# Changing a minibinder against WD repeat-containing protein 73

The target is WD repeat-containing protein 73 from Colubroidea.

Target sequence: MDSLRLYNDLHLFELPGPTRVIEWIGDQRICVAAYENGSTNEILQLLLPPRLLAKQNKGLCPERDFKVERGGICDRPIYRLKHVPGTSLLVTSGPPDSGLQVWCMEPDETDMIKLLSVISPTKTEDTSWSKIATSCAKPACVLHGQRISNLQMTEIESEKSLWVAGRQFV

Starting binder sequence: MKTYEAEDINGDIVYLSEEEVKDLLEIVKERRKSDGPYLLIIRKGDTIIYIRVLPNGLDVKEREN

Computed backbone of the complex, before any changes:
Amino acid sequence: MDSLRLYNDLHLFELPGPTRVIEWIGDQRICVAAYENGSTNEILQLLLPPRLLAKQNKGLCPERDFKVERGGICDRPIYRLKHVPGTSLLVTSGPPDSGLQVWCMEPDETDMIKLLSVISPTKTEDTSWSKIATSCAKPACVLHGQRISNLQMTEIESEKSLWVAGRQFV
Amino acid sequence: MKTYEAEDINGDIVYLSEEEVKDLLEIVKERRKSDGPYLLIIRKGDTIIYIRVLPNGLDVKEREN
Repeated sequence: MDSLRLYNDLHLFELPGPTRVIEWIGDQRICVAAYENGSTNEILQLLLPPRLLAKQNKGLCPERDFKVERGGICDRPIYRLKHVPGTSLLVTSGPPDSGLQVWCMEPDETDMIKLLSVISPTKTEDTSWSKIATSCAKPACVLHGQRISNLQMTEIESEKSLWVAGRQFV
Repeated sequence: MKTYEAEDINGDIVYLSEEEVKDLLEIVKERRKSDGPYLLIIRKGDTIIYIRVLPNGLDVKEREN
């Protein structure tokens, strides 16, 4: 088969370290996060070029595979990263506890992904990091927990717990 | 004939043929400069696909029949 017809554009981007997470943000943008191997972890927001070139004569031209638009530094490993669709918000999860971090990707002069808030660790037997899923409903929510029996829904802006699995209140 | 699963930028599953994976592996082997992790981005028509590149190959899953 003709490889040029199969691959209009092909680019190889070296990551700053092993990454656990790739999250699609919107048109032509992704977020990546590296595993922590030392004292810092990065979140990078990458812009895909509008035209990805599979071949070039030289490295003379704008052969950018990705443009790094902004970045952030996290003080813990990032095992999950989810975008809140329709917003500039990201939610991250990682050890050593079940707490979540909420970040803002809003464009500004600093080109920083900034920590906005923290959703406190849940008061449950299992204190390990939580799996997460975000909602496009309004208001924005995150579903989090380690397993089905301890899932919790939290409204992101207010940090209010809306629902907790396995709890019954009279 | 073997096929493999990858993701597009929307998170939808995209299938790659065995031949496509072999071609991509050859390109990666030719272009990589280190054993570090890479992200491979491919435009195929209107679809943009991403694949993590590991020291031993592409991070794709063989499709179960």

Every structure and outcome here is computed, and none rests on a binding measurement.

## Trial 1: N10S, R31K and K44R

With N10S, R31K and K44R, predicted binding holds about steady versus the starting design, which remains the incumbent, or best design so far. Binder loop position 10 makes no lasting target contact as either residue. In helix 1, Lys31 gives up arginine's hydrogen bond to the backbone of target Ala54 and only grazes target Leu12. In strand 3, Arg44 keeps the contact with target Leu6 and adds target Tyr7. The losses and gains may cancel, or each may matter little.

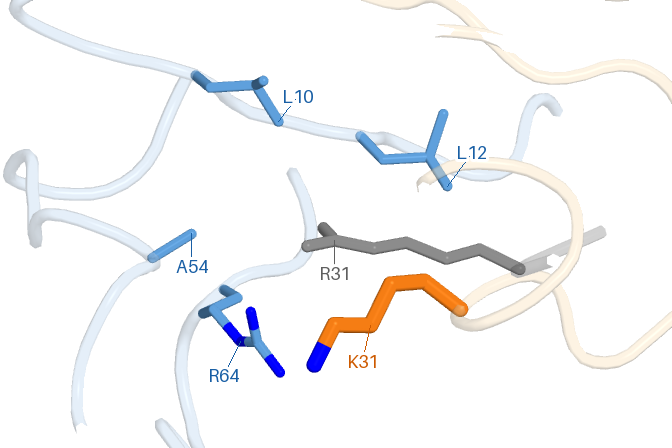
R31K, with the old side chain in gray, the new one in orange, and target Leu10, Leu12, Ala54 and Arg64 in blue. In every panel, a dashed line is a polar contact in that particular model; the text follows the consensus of the predictions, so the two can differ.

## Trial 2: L40A

For the binder in complex with the target, L40A is predicted to reduce affinity. Binder Leu40, in strand 3, rests against target Leu10 and Leu12, whereas alanine scarcely reaches target His11 and Leu12. Binder Tyr38 also loses its contact with target Leu12. A methyl group is probably too small to cover this hydrophobic patch, and Leu40 stays.

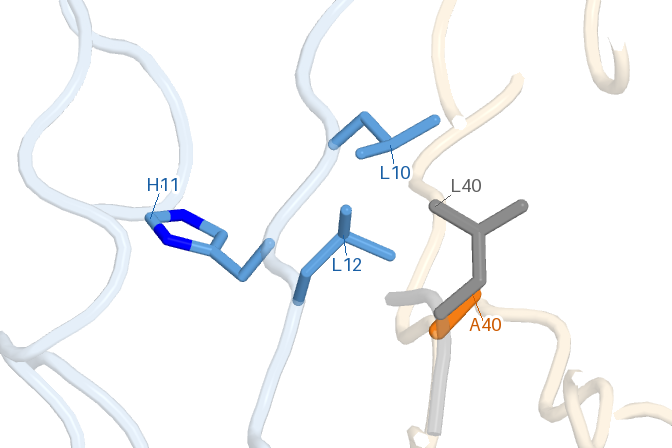
L40A beside target Leu10, His11 and Leu12.

## Trial 3: L40Q, I41F and K44Y

The binder with L40Q, I41F and K44Y is predicted to underperform the incumbent by a wide margin. The original strand 3 residues all meet nonpolar groups: Leu40 touches target Leu10 and Leu12, Ile41 target Phe66, and Lys44 target Leu6. The variant cannot be placed reliably on the target, so there are no new contacts to read. A polar amide among leucines or a crowded ring at 41 could be responsible, but neither is tested alone.

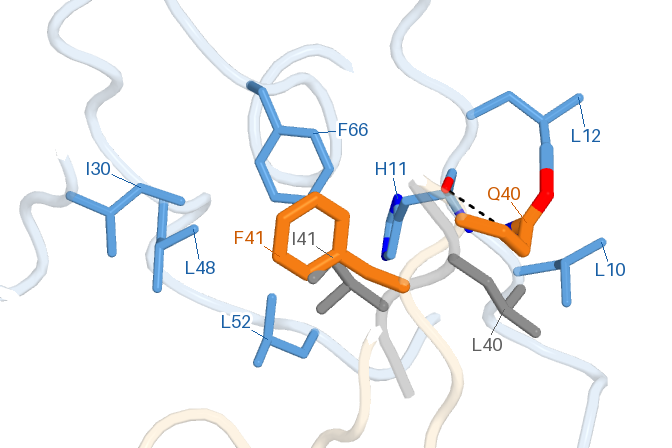
I41F and L40Q, with target residues including Leu10, Leu12, Leu52 and Phe66.

## Trial 4: I9R, P37Y and I41V

Here I9R, P37Y and I41V are examined. Predicted binding is enhanced, and all three enter the new incumbent. In binder strand 1, Arg9 keeps isoleucine's contact with target Trp24 and also reaches target Asp27, hydrogen bonding to its backbone. Binder loop residue Tyr37, like the proline before it, lies against target Gly17 and Pro18 and bonds backbone to backbone with target Leu15. Binder Val41 retains the backbone bond to target His11 and the contact with Phe66, while adding target Leu52. This trial alone cannot divide the credit.

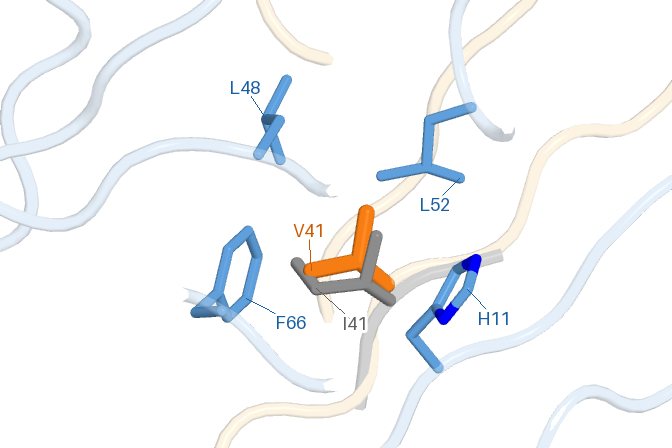
I41V among target His11, Leu48, Leu52 and Phe66.

## Trial 5: R43S

With R43S, computed binding stays about level with the incumbent, which keeps Arg43. Serine preserves this strand 3 position's backbone hydrogen bonds to target Asn8 and Asp9 and still touches Asp9, but loses arginine's packing against target Asn8 and Leu52. The backbone pairing may matter more here than the long, charged side chain.

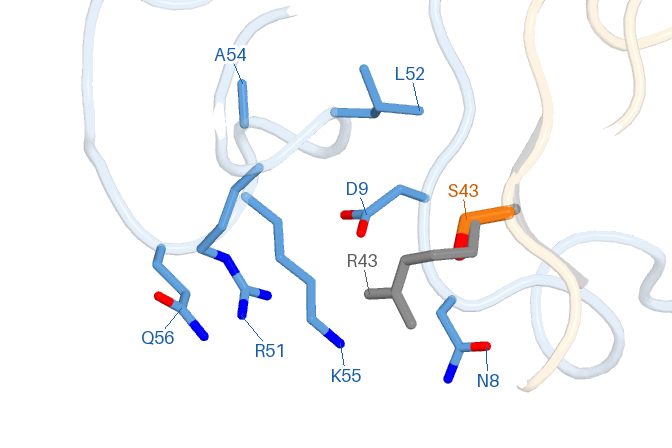
R43S, with target residues including Asn8, Asp9 and Leu52.

## Trial 6: R9K

In the modelled complex, R9K is roughly an affinity-neutral change, so Arg9 stays. Lysine still lies against target Trp24 but lacks arginine's contact and hydrogen bond with target Asp27. Elsewhere, binder Leu39 picks up target Ile22. Both residues offer a long aliphatic stem with a positive tip, which may be all that position 9 needs.

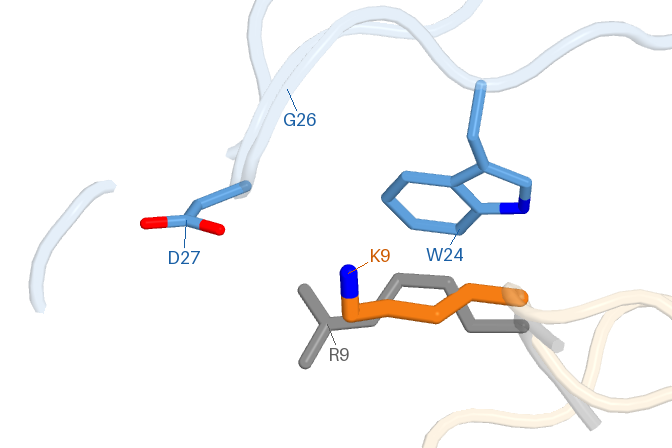
R9K beside target Trp24, Gly26 and Asp27.

## Trial 7: I42F

The binder with I42F is predicted to outbind the incumbent and replaces it. In binder strand 3, Ile42 touches target Tyr7 and Leu10, while Phe42 keeps only Leu10, so its own contacts do not explain the gain. However, binder Arg31 acquires a hydrogen bond to the backbone of target Leu10, and binder Tyr37 now rests on target Leu15. The ring may help the wider interface settle.

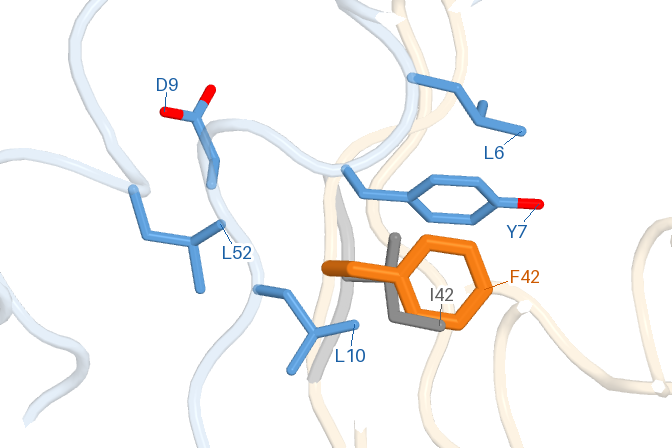
I42F with target Leu6, Tyr7, Asp9, Leu10 and Leu52.

## Trial 8: R43H

Here R43H is examined. Predicted binding is diminished, and the change is dropped. In this incumbent, binder Arg43 forms a salt bridge with target Asp9 and hydrogen bonds to the backbone of target Leu52 and Ala54. Histidine touches target Asp9, Leu52 and Leu53 without those polar links, and binder Val41 and Ile48 both lose target Leu52. Since serine was tolerated earlier, lost charge is an incomplete explanation; the rigid ring may disturb nearby packing.

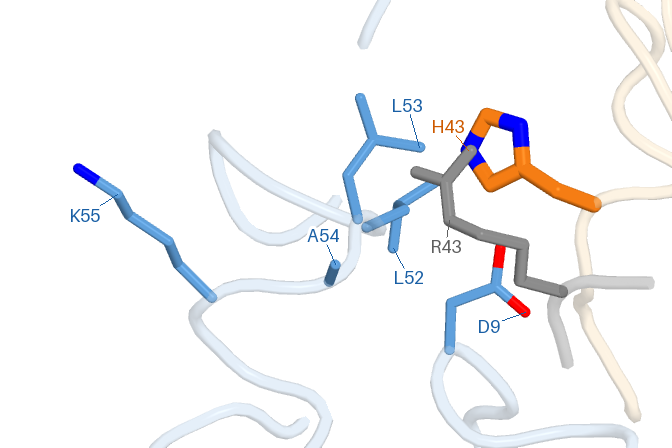
R43H near target Asp9, Leu52, Leu53 and Ala54.

## Trial 9: Y50H

With Y50H, predicted binding improves over the incumbent, and His50 is carried forward. In binder strand 4, Tyr50 lies against target Ile22 and Trp24. Histidine keeps the Ile22 contact and makes a hydrogen bond to Trp24, plausibly because its smaller ring places a nitrogen within reach. Binder Ile48 also gains target Trp24, and binder Arg31 bonds to the backbone of target Tyr7, although binder Leu24 loses touch with that tyrosine.

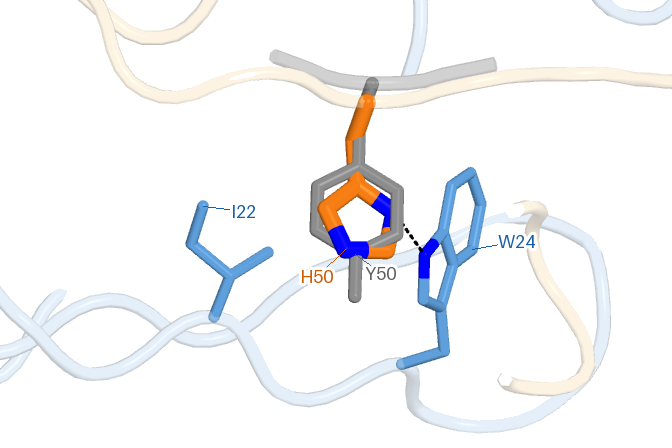
Y50H beside target Ile22 and Trp24.

## Trial 10: D12K, D23E and R43H

For the binder in complex with the target, D12K, D23E and R43H together are predicted to lower affinity. Binder position 12, in strand 2, has no stable contact either way. In helix 1, Glu23 trades target Met1 for Leu4 and a hydrogen bond to the backbone of target Arg5. Binder His43 hydrogen bonds to target Asp9 and Arg51, replacing arginine's bond to the backbone of target Leu52. R43H is a likely contributor given trial 8, and the new bonds do not rescue the set.

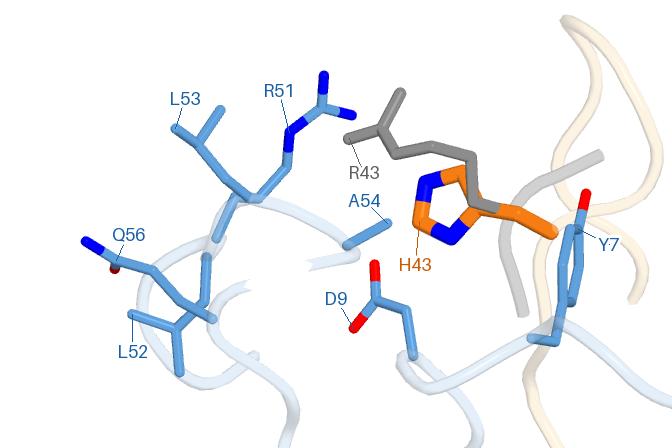
R43H, with target residues including Asp9, Arg51 and Leu52.

## Trial 11: V41I

The binder with V41I is expected to bind less well than the incumbent. Restoring isoleucine keeps the links to target His11 and Phe66 but exchanges target Leu52 for Trp24 and Ile30, while binder Leu39 loses target Ile30. The extra carbon seems to intrude on a neighbor's packing. This reversal isolates one change from trial 4 and supports keeping Val41.

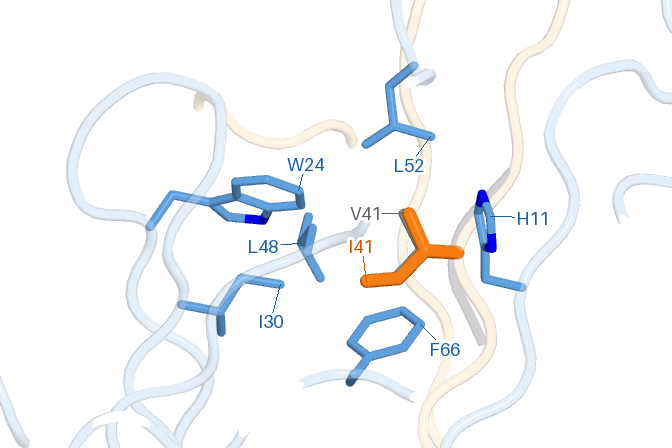
V41I among target His11, Trp24, Ile30, Leu52 and Phe66.

## Trial 12: Y37H

Here Y37H is examined. Computed binding is essentially unaffected, and Tyr37 stays. Histidine reproduces tyrosine's backbone hydrogen bond to target Leu15 and its contacts with target Leu15, Gly17 and Pro18. Either flat ring appears able to cover this target loop.

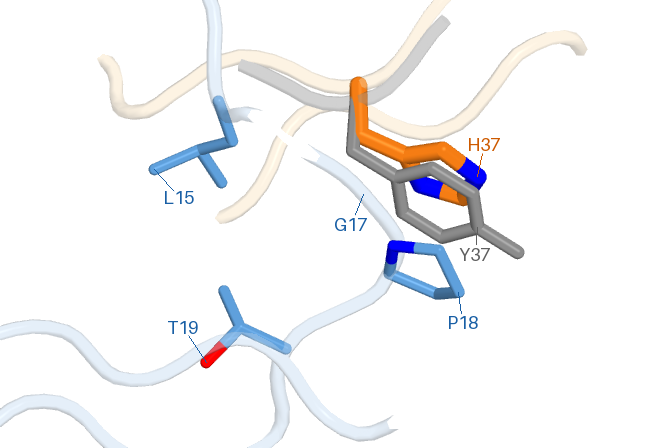
Y37H beside target Leu15, Gly17, Pro18 and Thr19.

## Trial 13: D8E, I27F and L39T

With D8E, I27F and L39T, predicted binding deteriorates sharply versus the incumbent. Binder position 8, in strand 1, loses a faint contact with target Trp24. In helix 1, Phe27 keeps target Leu10 but swaps Tyr7 for Leu4, and binder Arg31 loses its bonds to the target backbone. In strand 3, Thr39 still pairs with target Phe13 and touches Ile22, but no longer reaches target Leu15 or Ile30. A short polar residue probably suits that hydrophobic cluster poorly, though the helix change may share the blame.

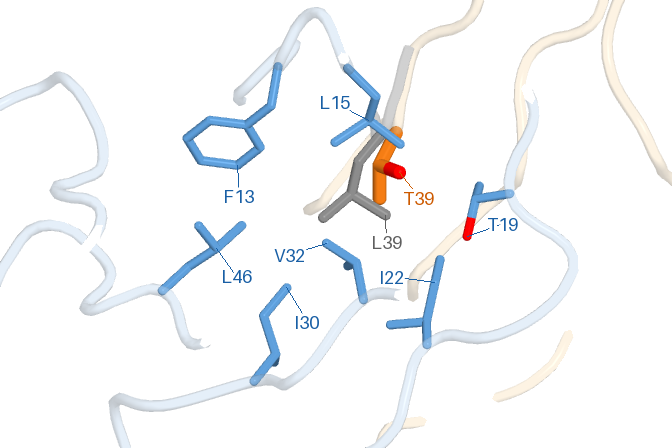
L39T, with target residues including Phe13, Leu15, Ile22 and Ile30.

## Trial 14: F42H

In the modelled complex, F42H is about neutral for affinity, so Phe42 remains. Histidine gives up phenylalanine's contacts with target Leu6 and Leu10 but hydrogen bonds to the backbone of target Asp9, as does the backbone of binder Arg43. Binder Arg52 loses its packing against target Thr19. The polar gains may offset the lost nonpolar contact.

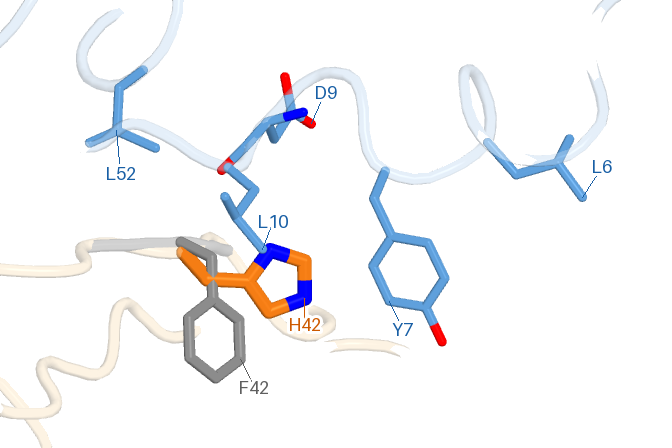
F42H with target Leu6, Tyr7, Asp9 and Leu10.

## Trial 15: Y38F, V41Y and F42N

The binder with Y38F, V41Y and F42N falls far below the incumbent in predicted binding. Along binder strand 3, Phe38 loses target Phe13, Tyr41 leans on target His11 in place of Leu52, and Asn42 replaces packing against target Leu6 with a bond to its backbone. The binder shifts on the target, and its Leu39 and Leu40 lose target Ile30 and Leu12, respectively. Since even isoleucine is disfavored at 41, tyrosine's bulk is a reasonable but unproven suspect.

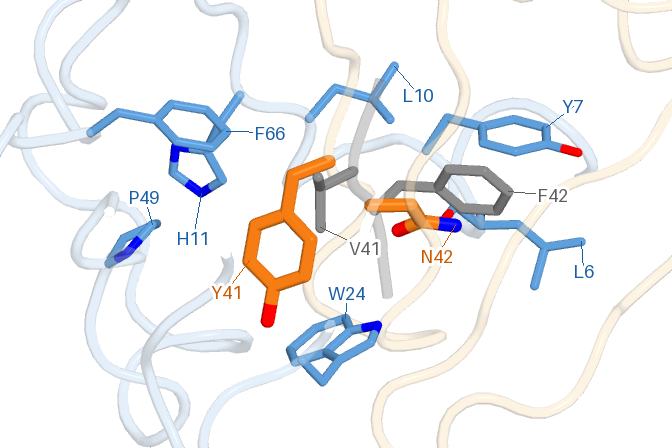
V41Y and F42N, with target residues including Leu6, Leu10, His11 and Phe66.

## Trial 16: R9I

Here R9I is examined. It weakens predicted binding, so Arg9 is retained. Isoleucine touches target Trp24 and Asp27, but its side chain cannot donate arginine's hydrogen bond. Binder Tyr37 and Leu39 also lose packing against target Leu15 and Ile30, respectively. Lysine was tolerated without that bond, so length or positive charge more likely explains the preference.

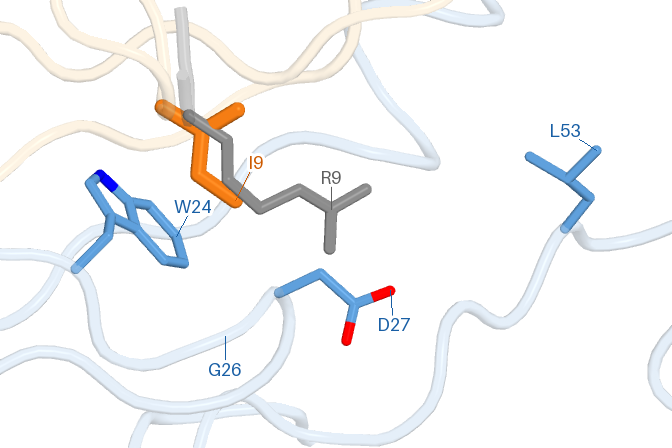
R9I beside target Trp24, Gly26, Asp27 and Leu53.

## Trial 17: L40W

For the binder in complex with the target, L40W is predicted to reduce affinity greatly. Tryptophan meets target Leu10 and Leu12 just as leucine does, and binder Val41 gains target Trp24, so the contacts do not explain the loss. Taken with L40A, the result suggests a site that needs a medium-sized side chain.

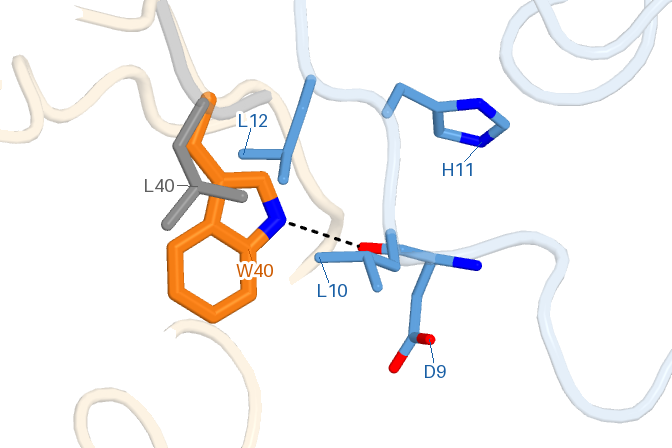
L40W with target Asp9, Leu10, His11 and Leu12.

## Trial 18: E19I, Y37R and Y38M

The binder with E19I, Y37R and Y38M is predicted to trail the incumbent badly. Binder position 19, in helix 1, loses a marginal contact with target Met1. Binder Arg37 keeps its backbone pairing and target Pro18, but moves its side chain off target Leu15 and Gly17 to engage Thr19. Binder Met38 retains tyrosine's partners, target Leu12, Phe13 and Glu14. Elsewhere, binder Arg31 loses its bonds to the target backbone, and binder Leu39 loses target Ile30. Removing the adjacent rings may loosen the fit, but no single change is isolated.

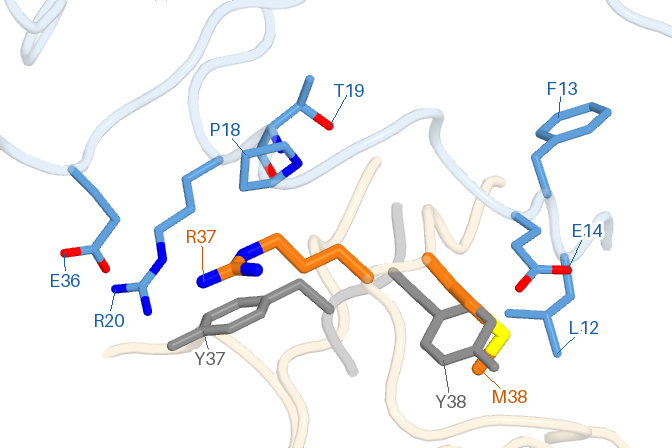
Y37R and Y38M, with target residues including Leu12, Phe13, Glu14, Pro18 and Thr19.

## The resulting design

The best design is the incumbent from trial 9, carrying I9R, P37Y, I41V, I42F and Y50H. Its predicted binding is far better than the starting design's, and its interface is modelled with confidence.

Final binder sequence: MKTYEAEDRNGDIVYLSEEEVKDLLEIVKERRKSDGYYLLVFRKGDTIIHIRVLPNGLDVKEREN

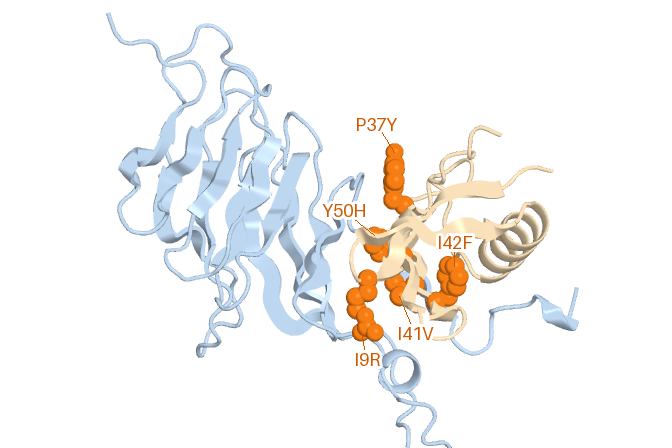
The final complex, with the target in pale blue, the binder in pale orange, and side chains that differ from the start as orange spheres.

## What this target wants from a binder

The predictions favor a binder strand that pairs with the target backbone at His11, Phe13 and Leu15 and carries closely fitted hydrophobic side chains. Binder Leu39 meets target Leu15, Ile22 and Ile30; binder Leu40 covers target Leu10 and Leu12; and binder Val41 fits against target Leu52 and Phe66.

Around this core, they favor a long, positive residue at binder position 9 and histidine at 50, both near target Trp24. Rings suit binder position 42 (phenylalanine or histidine) and are accepted at 37 (tyrosine or histidine). Binder Ile27, Tyr38 and Leu39 are sensible to keep, although they were changed only in combinations.

The predictions argue against alanine or tryptophan at binder position 40, enlarging Val41, isoleucine at 9, and histidine at 43, where arginine or serine serves. Extra polar contacts at the rim, such as a salt bridge from binder Arg9 to target Asp27, are not expected to make up for a poorer fit along the central strand.